Researcher: The target is a BolA family transcriptional regulator from Alphaproteobacteria.

Target sequence: MSDKQAADRPVALAIETKLRQALHPTHLKIIDESGLHAGHAGARAGGESHFRVEIEAASFMGLSRVERQRRVHAVLASELAEPVHALSLSLTAPGERAPKP

Starting minibinder sequence: GRRLSPEETLEMGREGFKKFKTPEELELAKDLMKLLREFAELPDGMPADNVELLLEKIYEIYKKYKKKFDKKTVEEVATSFLDVVEEIHEIEQ

Backbone model:
Amino acid sequence: MSDKQAADRPVALAIETKLRQALHPTHLKIIDESGLHAGHAGARAGGESHFRVEIEAASFMGLSRVERQRRVHAVLASELAEPVHALSLSLTAPGERAPKP
Amino acid sequence: GRRLSPEETLEMGREGFKKFKTPEELELAKDLMKLLREFAELPDGMPADNVELLLEKIYEIYKKYKKKFDKKTVEEVATSFLDVVEEIHEIEQ
């Protein structure tokens, strides 16, 4: 990740850094959807309040969905306290992802 | 996004659980529906911090029932509940 992206999107960088360090994902996609929610509860002028995150990680093998979600929320506890208002997760082990249409 | 009424939230829970029929499935679903009712009445709905609090409570129920019931049963019912929670969160965000 470039230093320019860090200056522009500090929350997204923090999310990516923490998830890569904790989970070593084979696939990671982080989408700031804040523009879709302007004027909603938790919206911020600078964005970075609503994220959709896709993670594929071998460490999810054998974990239930409850355990996977709890683990991700623990890794991102600071961001979920503030400023992230909404987090949509797709959490898969290798071989579980359906192809995109 | 829009805010679901408590009645709409509970109907989504009932719909998500309608496939479950065994006594074990229904016992676990009953506890999860009590939890959903508690959260359906929150004024903020289901933002990320309420989902985080809900996940901790789901995990305690999940641990309780893993000691009592078959792992596959507990995981299937809990997963269906998480599908409901995710759908509510998506609607309201």

All structures and binding outcomes here are computed predictions, not measurements.

What does the binder mutation Q93N do?

Modeller: Predicted affinity increases. Gln93, at the binder's C-terminus, rests against target His37 and Ala86. The shorter Asn93 instead touches and hydrogen-bonds to target His85, and makes backbone hydrogen bonds to target His37 and His50. These bonds probably anchor the end of the chain. Q93N joins the parent sequence, the best design so far, against which each new mutant is compared.

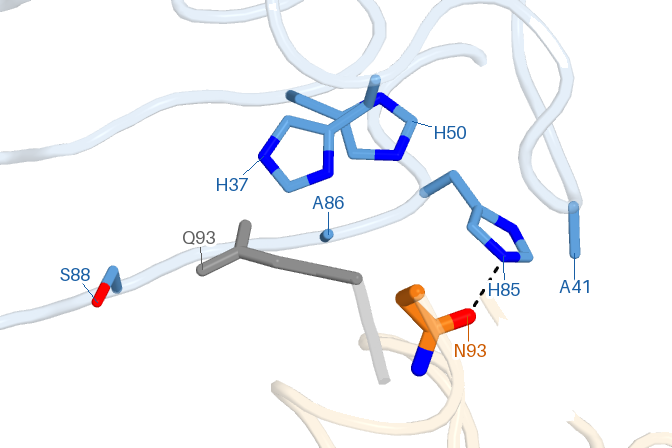
Q93N, with the old side chain in gray, the new one in orange, and target residues including His37, His50, His85 and Ala86 in blue. Dashes in these pictures mark polar contacts in a single prediction; some don't hold up in repeat predictions, and the text doesn't count them.

Researcher: How does Y62R, in the binder's third helix, fare?

Modeller: Predicted affinity falls sharply. Binder Tyr62 hydrogen-bonds to target Ser64 and lies against Ser64, Val66 and Glu67. The mutant cannot be placed reliably on the target, so its contacts are unknown. A flexible, charged arginine is probably a poor substitute for an aromatic ring over the nonpolar valine. Tyr62 stays.

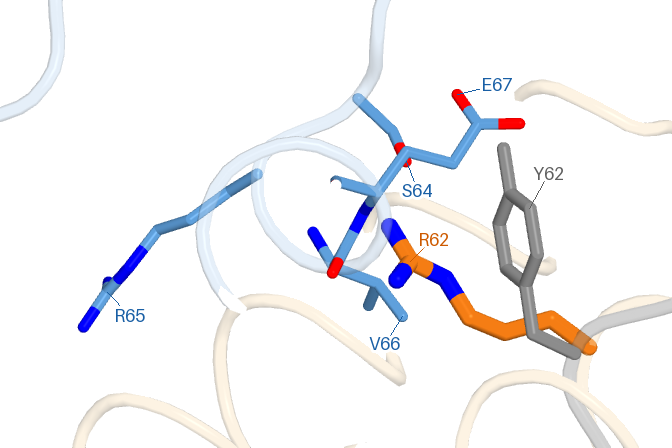
Y62R laid onto the parent's pose, with target Ser64, Arg65, Val66 and Glu67.

Researcher: What about H89T, in the fourth helix?

Modeller: It is predicted to diminish binding. Binder His89 sits against target Ala86 and hydrogen-bonds to the backbone of Leu87 in the same strand. Thr89 keeps no lasting contact, presumably because it is too short to reach. Binder Asn93 picks up contact with target Ala86, but that does not appear to compensate, and the parent sequence keeps His89.

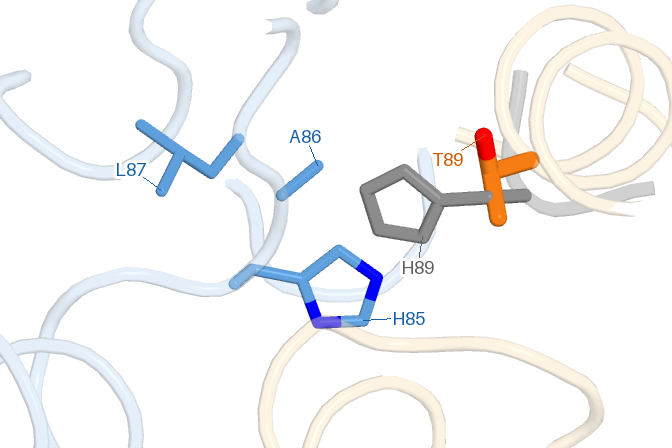
H89T beside target His85, Ala86 and Leu87.

Researcher: And I58V, in the third helix?

Modeller: Predicted binding is essentially unchanged. Binder Ile58 touches target Val66, and valine, one carbon smaller, does too. Binder Leu82 also gains a backbone hydrogen bond to target Arg65. Either branched, nonpolar side chain seems adequate at position 58, and the mutation is not carried forward.

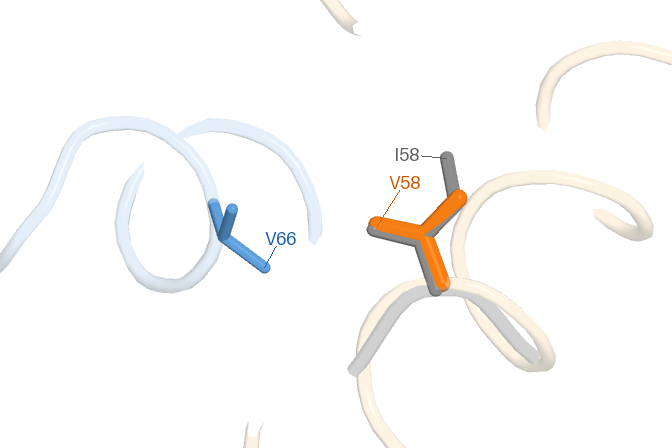
I58V with target Val66.

Researcher: What happens with A48I, at the start of that helix?

Modeller: Predicted binding is greatly reduced. Binder Ala48 lies against target Ala86, and its backbone hydrogen-bonds to the backbone of target His85. No dependable bound arrangement emerges for the mutant. Two backbones this close probably leave little room for a bulky, branched isoleucine, which could force them apart. Ala48 is retained.

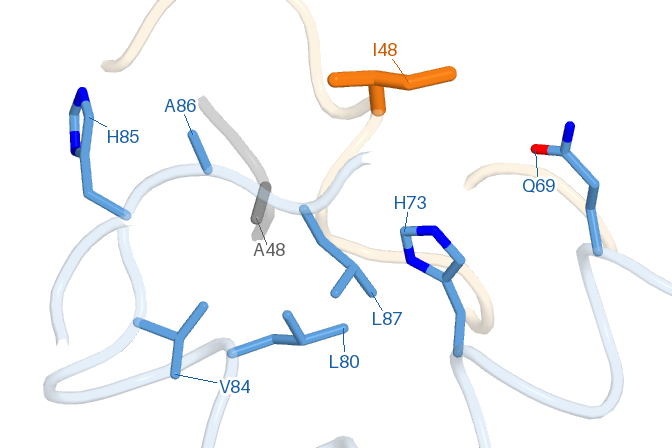
A48I superimposed on the parent's pose, with target residues including Leu80, Val84, His85 and Ala86.

Researcher: What does D49K do, one residue along?

Modeller: This mutation is predicted to boost binding. Both the old aspartate and the new lysine only graze target Leu80, so direct contacts do not explain the gain. Swapping a negative charge for a positive one may improve longer-range electrostatics, though that is an inference. The parent sequence becomes Q93N+D49K.

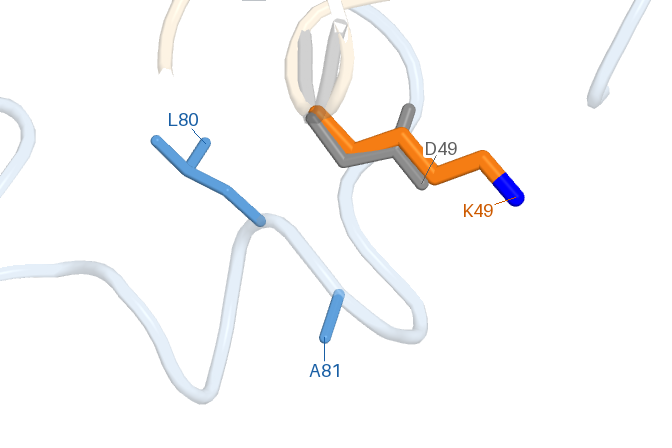
D49K near target Leu80 and Ala81.

Researcher: How about P47I, in the loop before the third helix?

Modeller: It is predicted to be harmless, but no help. Isoleucine leans on target His85 just as proline does, suggesting that either nonpolar side chain can serve. Elsewhere, binder Asn93 gains contact with target Ala86, while binder Glu86 loses a hydrogen bond to target Gln69. The parent sequence keeps Pro47.

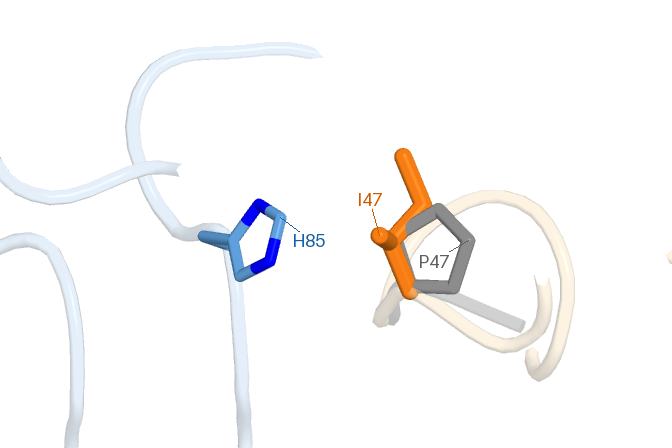
P47I alongside target His85.

Researcher: What is the effect of L82Y, in the fourth helix?

Modeller: Predicted affinity stays about level. Binder Leu82 nestles against target Arg65 and Val66. Tyrosine keeps those contacts and reaches target Gln69, forming a hydrogen bond. Binder Ala48 and Leu55 also gain contact with target Leu80 and Arg70, respectively. However, binder Ile58 parts from target Val66, and binder Glu86 loses its hydrogen bond to Gln69. The gains and losses may cancel, and Leu82 remains.

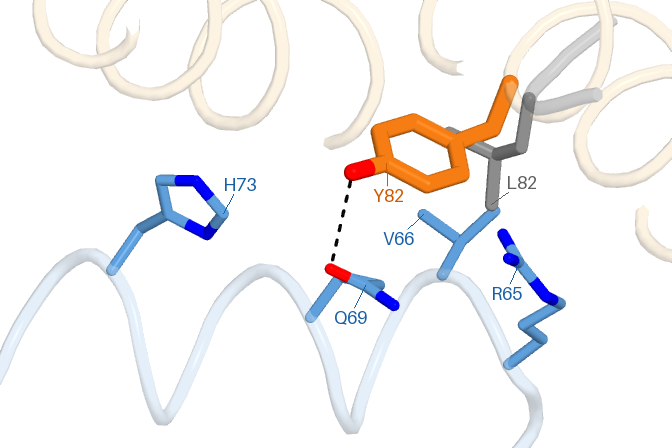
L82Y with target Arg65, Val66, Gln69 and His73.

Researcher: And L82W at the same position?

Modeller: Predicted affinity decreases. Tryptophan touches target Arg65 and Gln69 but gives up leucine's contact with Val66. Binder Glu52 also loses contact with target His73, although binder Ala48 and Leu55 now meet target His85 and Arg70, respectively. The double ring may be too large to settle against the valine. The mutation is dropped.

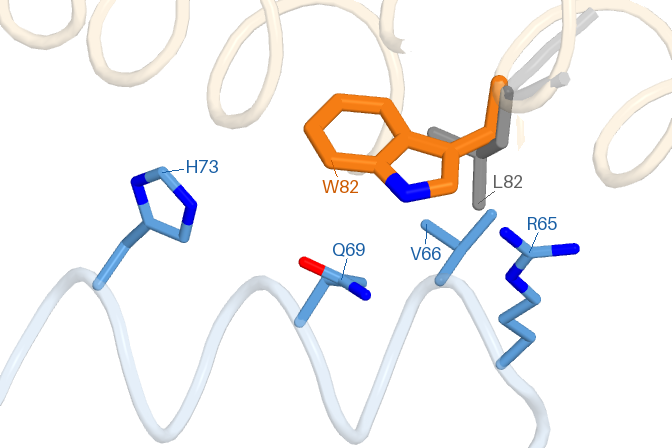
L82W facing target Arg65, Val66, Gln69 and His73.

Researcher: What about E92W, near the end of the fourth helix?

Modeller: There is little change in predicted binding. Binder Glu92 has no persistent contact with the target, and tryptophan only brushes target Ala41. Binder Ala48 gains contact with target Leu80, and binder Asn93 with target Ala86, without evident benefit. Position 92 seems too peripheral for a large ring to bury much surface, and Glu92 stays.

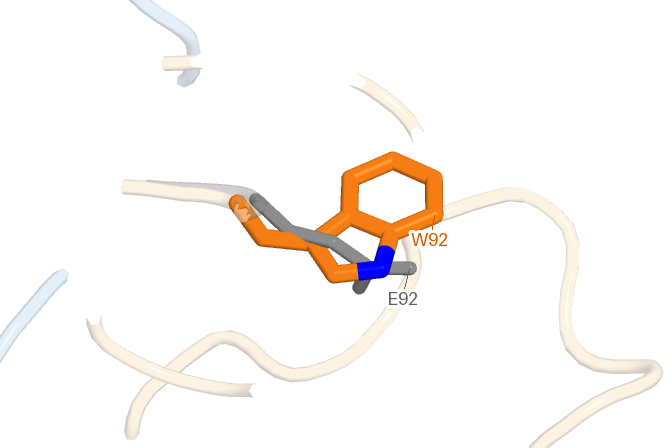
E92W, with no target residue near enough to be drawn.

Researcher: How does the L82Q mutant compare?

Modeller: Its predicted binding is reduced. Glutamine still meets target Arg65 and Val66, and adds hydrogen bonds to target Gln69 and the Val66 backbone. Meanwhile, binder Glu52 loses contact with target Ala77, and binder Glu86 loses its hydrogen bond to Gln69. An amide must shed water to enter an interface, and the new bonds may not repay that cost. Leucine is kept.

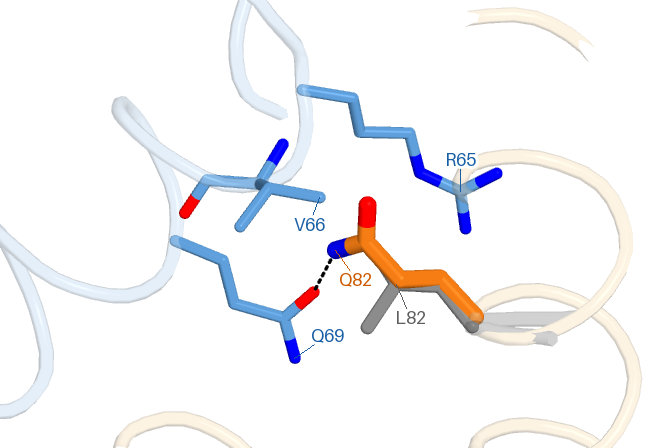
L82Q beside target Arg65, Val66 and Gln69.

Researcher: And L82K?

Modeller: It is predicted to be very harmful. The mutant has no trustworthy placement on the target, so what replaces leucine's contacts is unknown. Lysine would plausibly put a positive charge next to both the positive Arg65 and the nonpolar Val66 of the target. The parent sequence stays as it is.

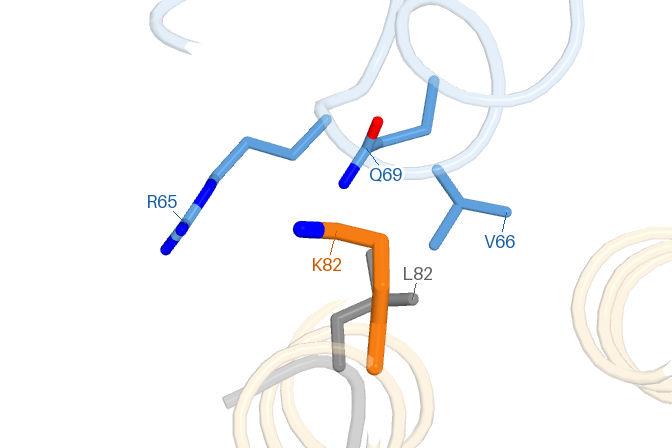
L82K with target Arg65, Val66 and Gln69.

Researcher: What does K66G do in the third helix?

Modeller: Predicted affinity holds roughly steady. Binder Lys66 forms a salt bridge with target Glu67 in the starting design, but hardly reaches it in the current parent, so there is probably little to lose. Glycine makes no stable contact. Binder Leu82 gains contact with target Gln69, and binder Glu75 loses contact with target Ser64. The mutation is not adopted.

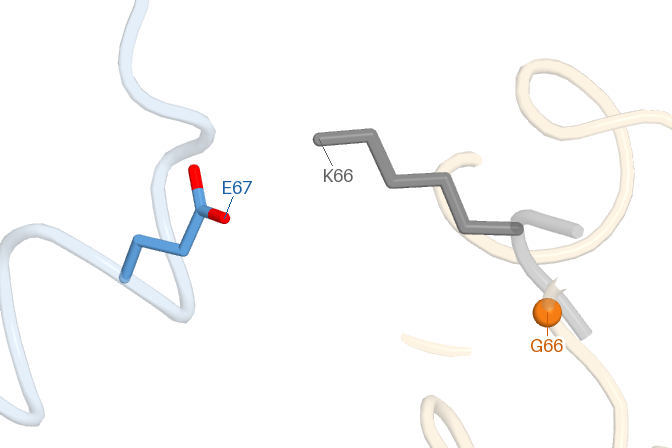
K66G near target Glu67.

Researcher: What happens with L82N?

Modeller: Predicted affinity decreases steeply. Asparagine touches target Val66 and hydrogen-bonds to Gln69, but lacks leucine's contact with target Arg65. Binder Glu75 also separates from target Ser64. Being polar like glutamine but shorter, asparagine probably pays a similar price for shedding water while covering less surface. Tyrosine, glutamine and asparagine all bond to Gln69 without surpassing leucine, which suggests that well-fitted nonpolar surface matters more. Leu82 stays.

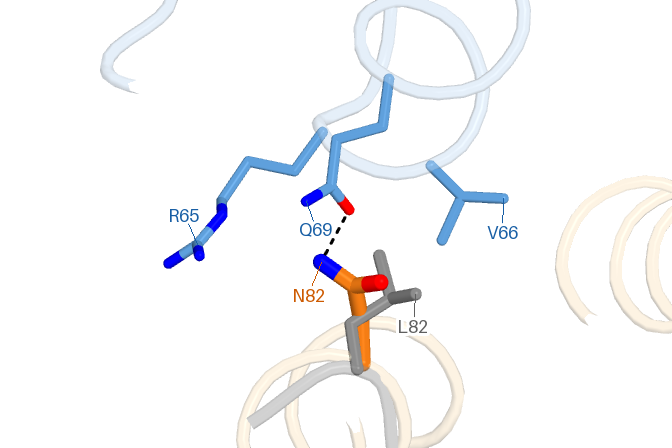
L82N next to target Arg65, Val66 and Gln69.

Researcher: How about E52R, in the third helix?

Modeller: Predicted affinity rises substantially. Arginine lies against target His73 and Ala77, as glutamate does, and binder Ala48 gains contact with target Leu80. That contact also appears with the neutral L82Y and E92W, so the contacts alone do not explain so large a gain. As with D49K, a negative charge becomes positive, hinting that this stretch of the binder benefits electrostatically. The parent sequence is now Q93N+D49K+E52R.

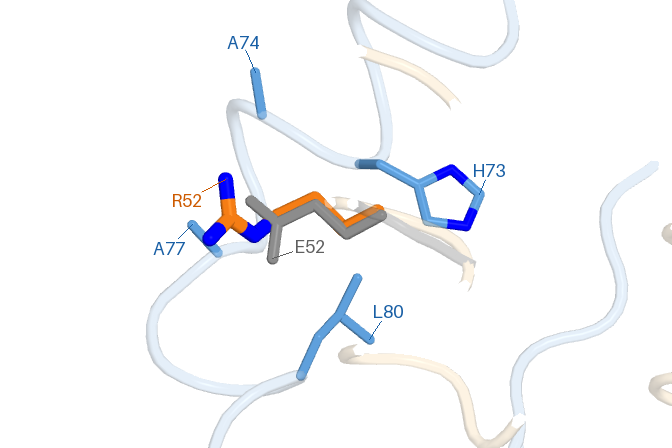
E52R with target His73, Ala74, Ala77 and Leu80.

Researcher: What is the outcome for E86M, in the fourth helix?

Modeller: Predicted binding is about unchanged. Binder Glu86 forms a salt bridge with target Arg65, whereas methionine only skims target Gln69 and Leu87. Binder Tyr59 loses contact with target Val66, and binder Tyr62 loses both its contact and its hydrogen bond with target Ser64. Binder Thr79 now touches Arg65, but it is unclear why those losses cost so little. Glu86 is retained.

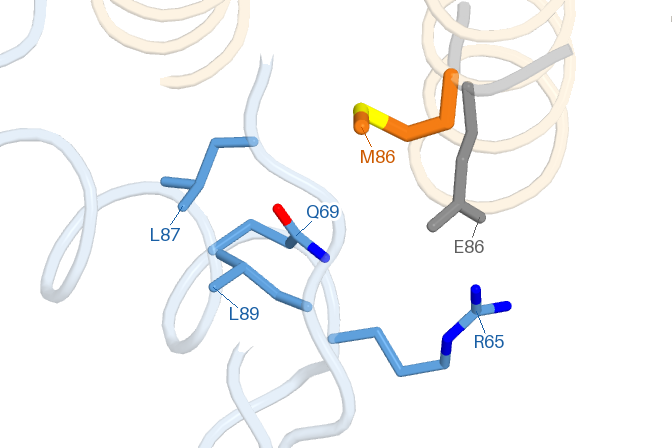
E86M among target Arg65, Gln69, Leu87 and Leu89.

Researcher: What does H89T do in this parent sequence?

Modeller: Here it is predicted to be roughly harmless. Threonine again loses histidine's contact with target Ala86 and its hydrogen bond to the Leu87 backbone, and binder Asn93 again moves against Ala86. The same changes accompany reduced predicted binding in the earlier parent, so the contacts do not explain the difference. Perhaps D49K+E52R makes the interface less dependent on this site. His89 stays.

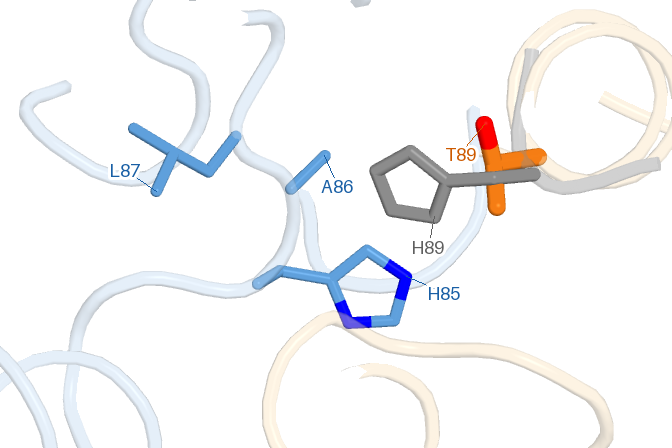
H89T with target His85, Ala86 and Leu87.

Researcher: Which design is best overall?

Modeller: Q93N+D49K+E52R, which has far higher predicted affinity than the start and a confidently modelled interface.

Its sequence is: GRRLSPEETLEMGREGFKKFKTPEELELAKDLMKLLREFAELPDGMPAKNVRLLLEKIYEIYKKYKKKFDKKTVEEVATSFLDVVEEIHEIEN

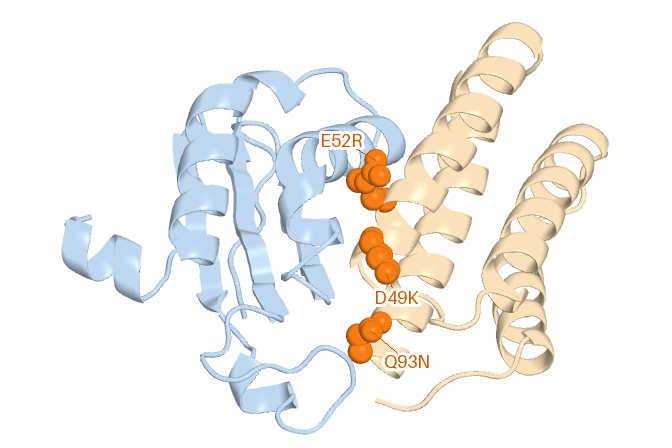
The whole final complex, with the target in pale blue, the binder in pale orange and the side chains that differ from the start as orange spheres.

Researcher: What does this target want from a binder?

Modeller: The predictions favor nonpolar and aromatic side chains over the target helix bearing Arg65, Val66, Gln69, Arg70 and His73. Binder Val51, Leu55, Ile58, Tyr59, Tyr62 and Leu82 supply that surface. Tyrosine is strongly preferred to arginine at 62, isoleucine or valine serves at 58, and leucine or tyrosine fits at 82. Around them, binder Glu56 forms a salt bridge with target Arg70, and binder Asp83 and Glu86 pair with target Arg65, although Glu86 appears replaceable.

Near target His85 and the strand that follows, the predictions favor a small alanine at binder position 48 and a hydrogen-bonding asparagine at 93, while the value of binder His89 depends on the rest of the sequence. They also favor positive over negative residues at binder positions 49 and 52, with Arg52 giving the largest predicted gain. They argue against bulk at 48, against trading the ring at 62 for a positive charge, and against lysine, an amide or tryptophan at 82.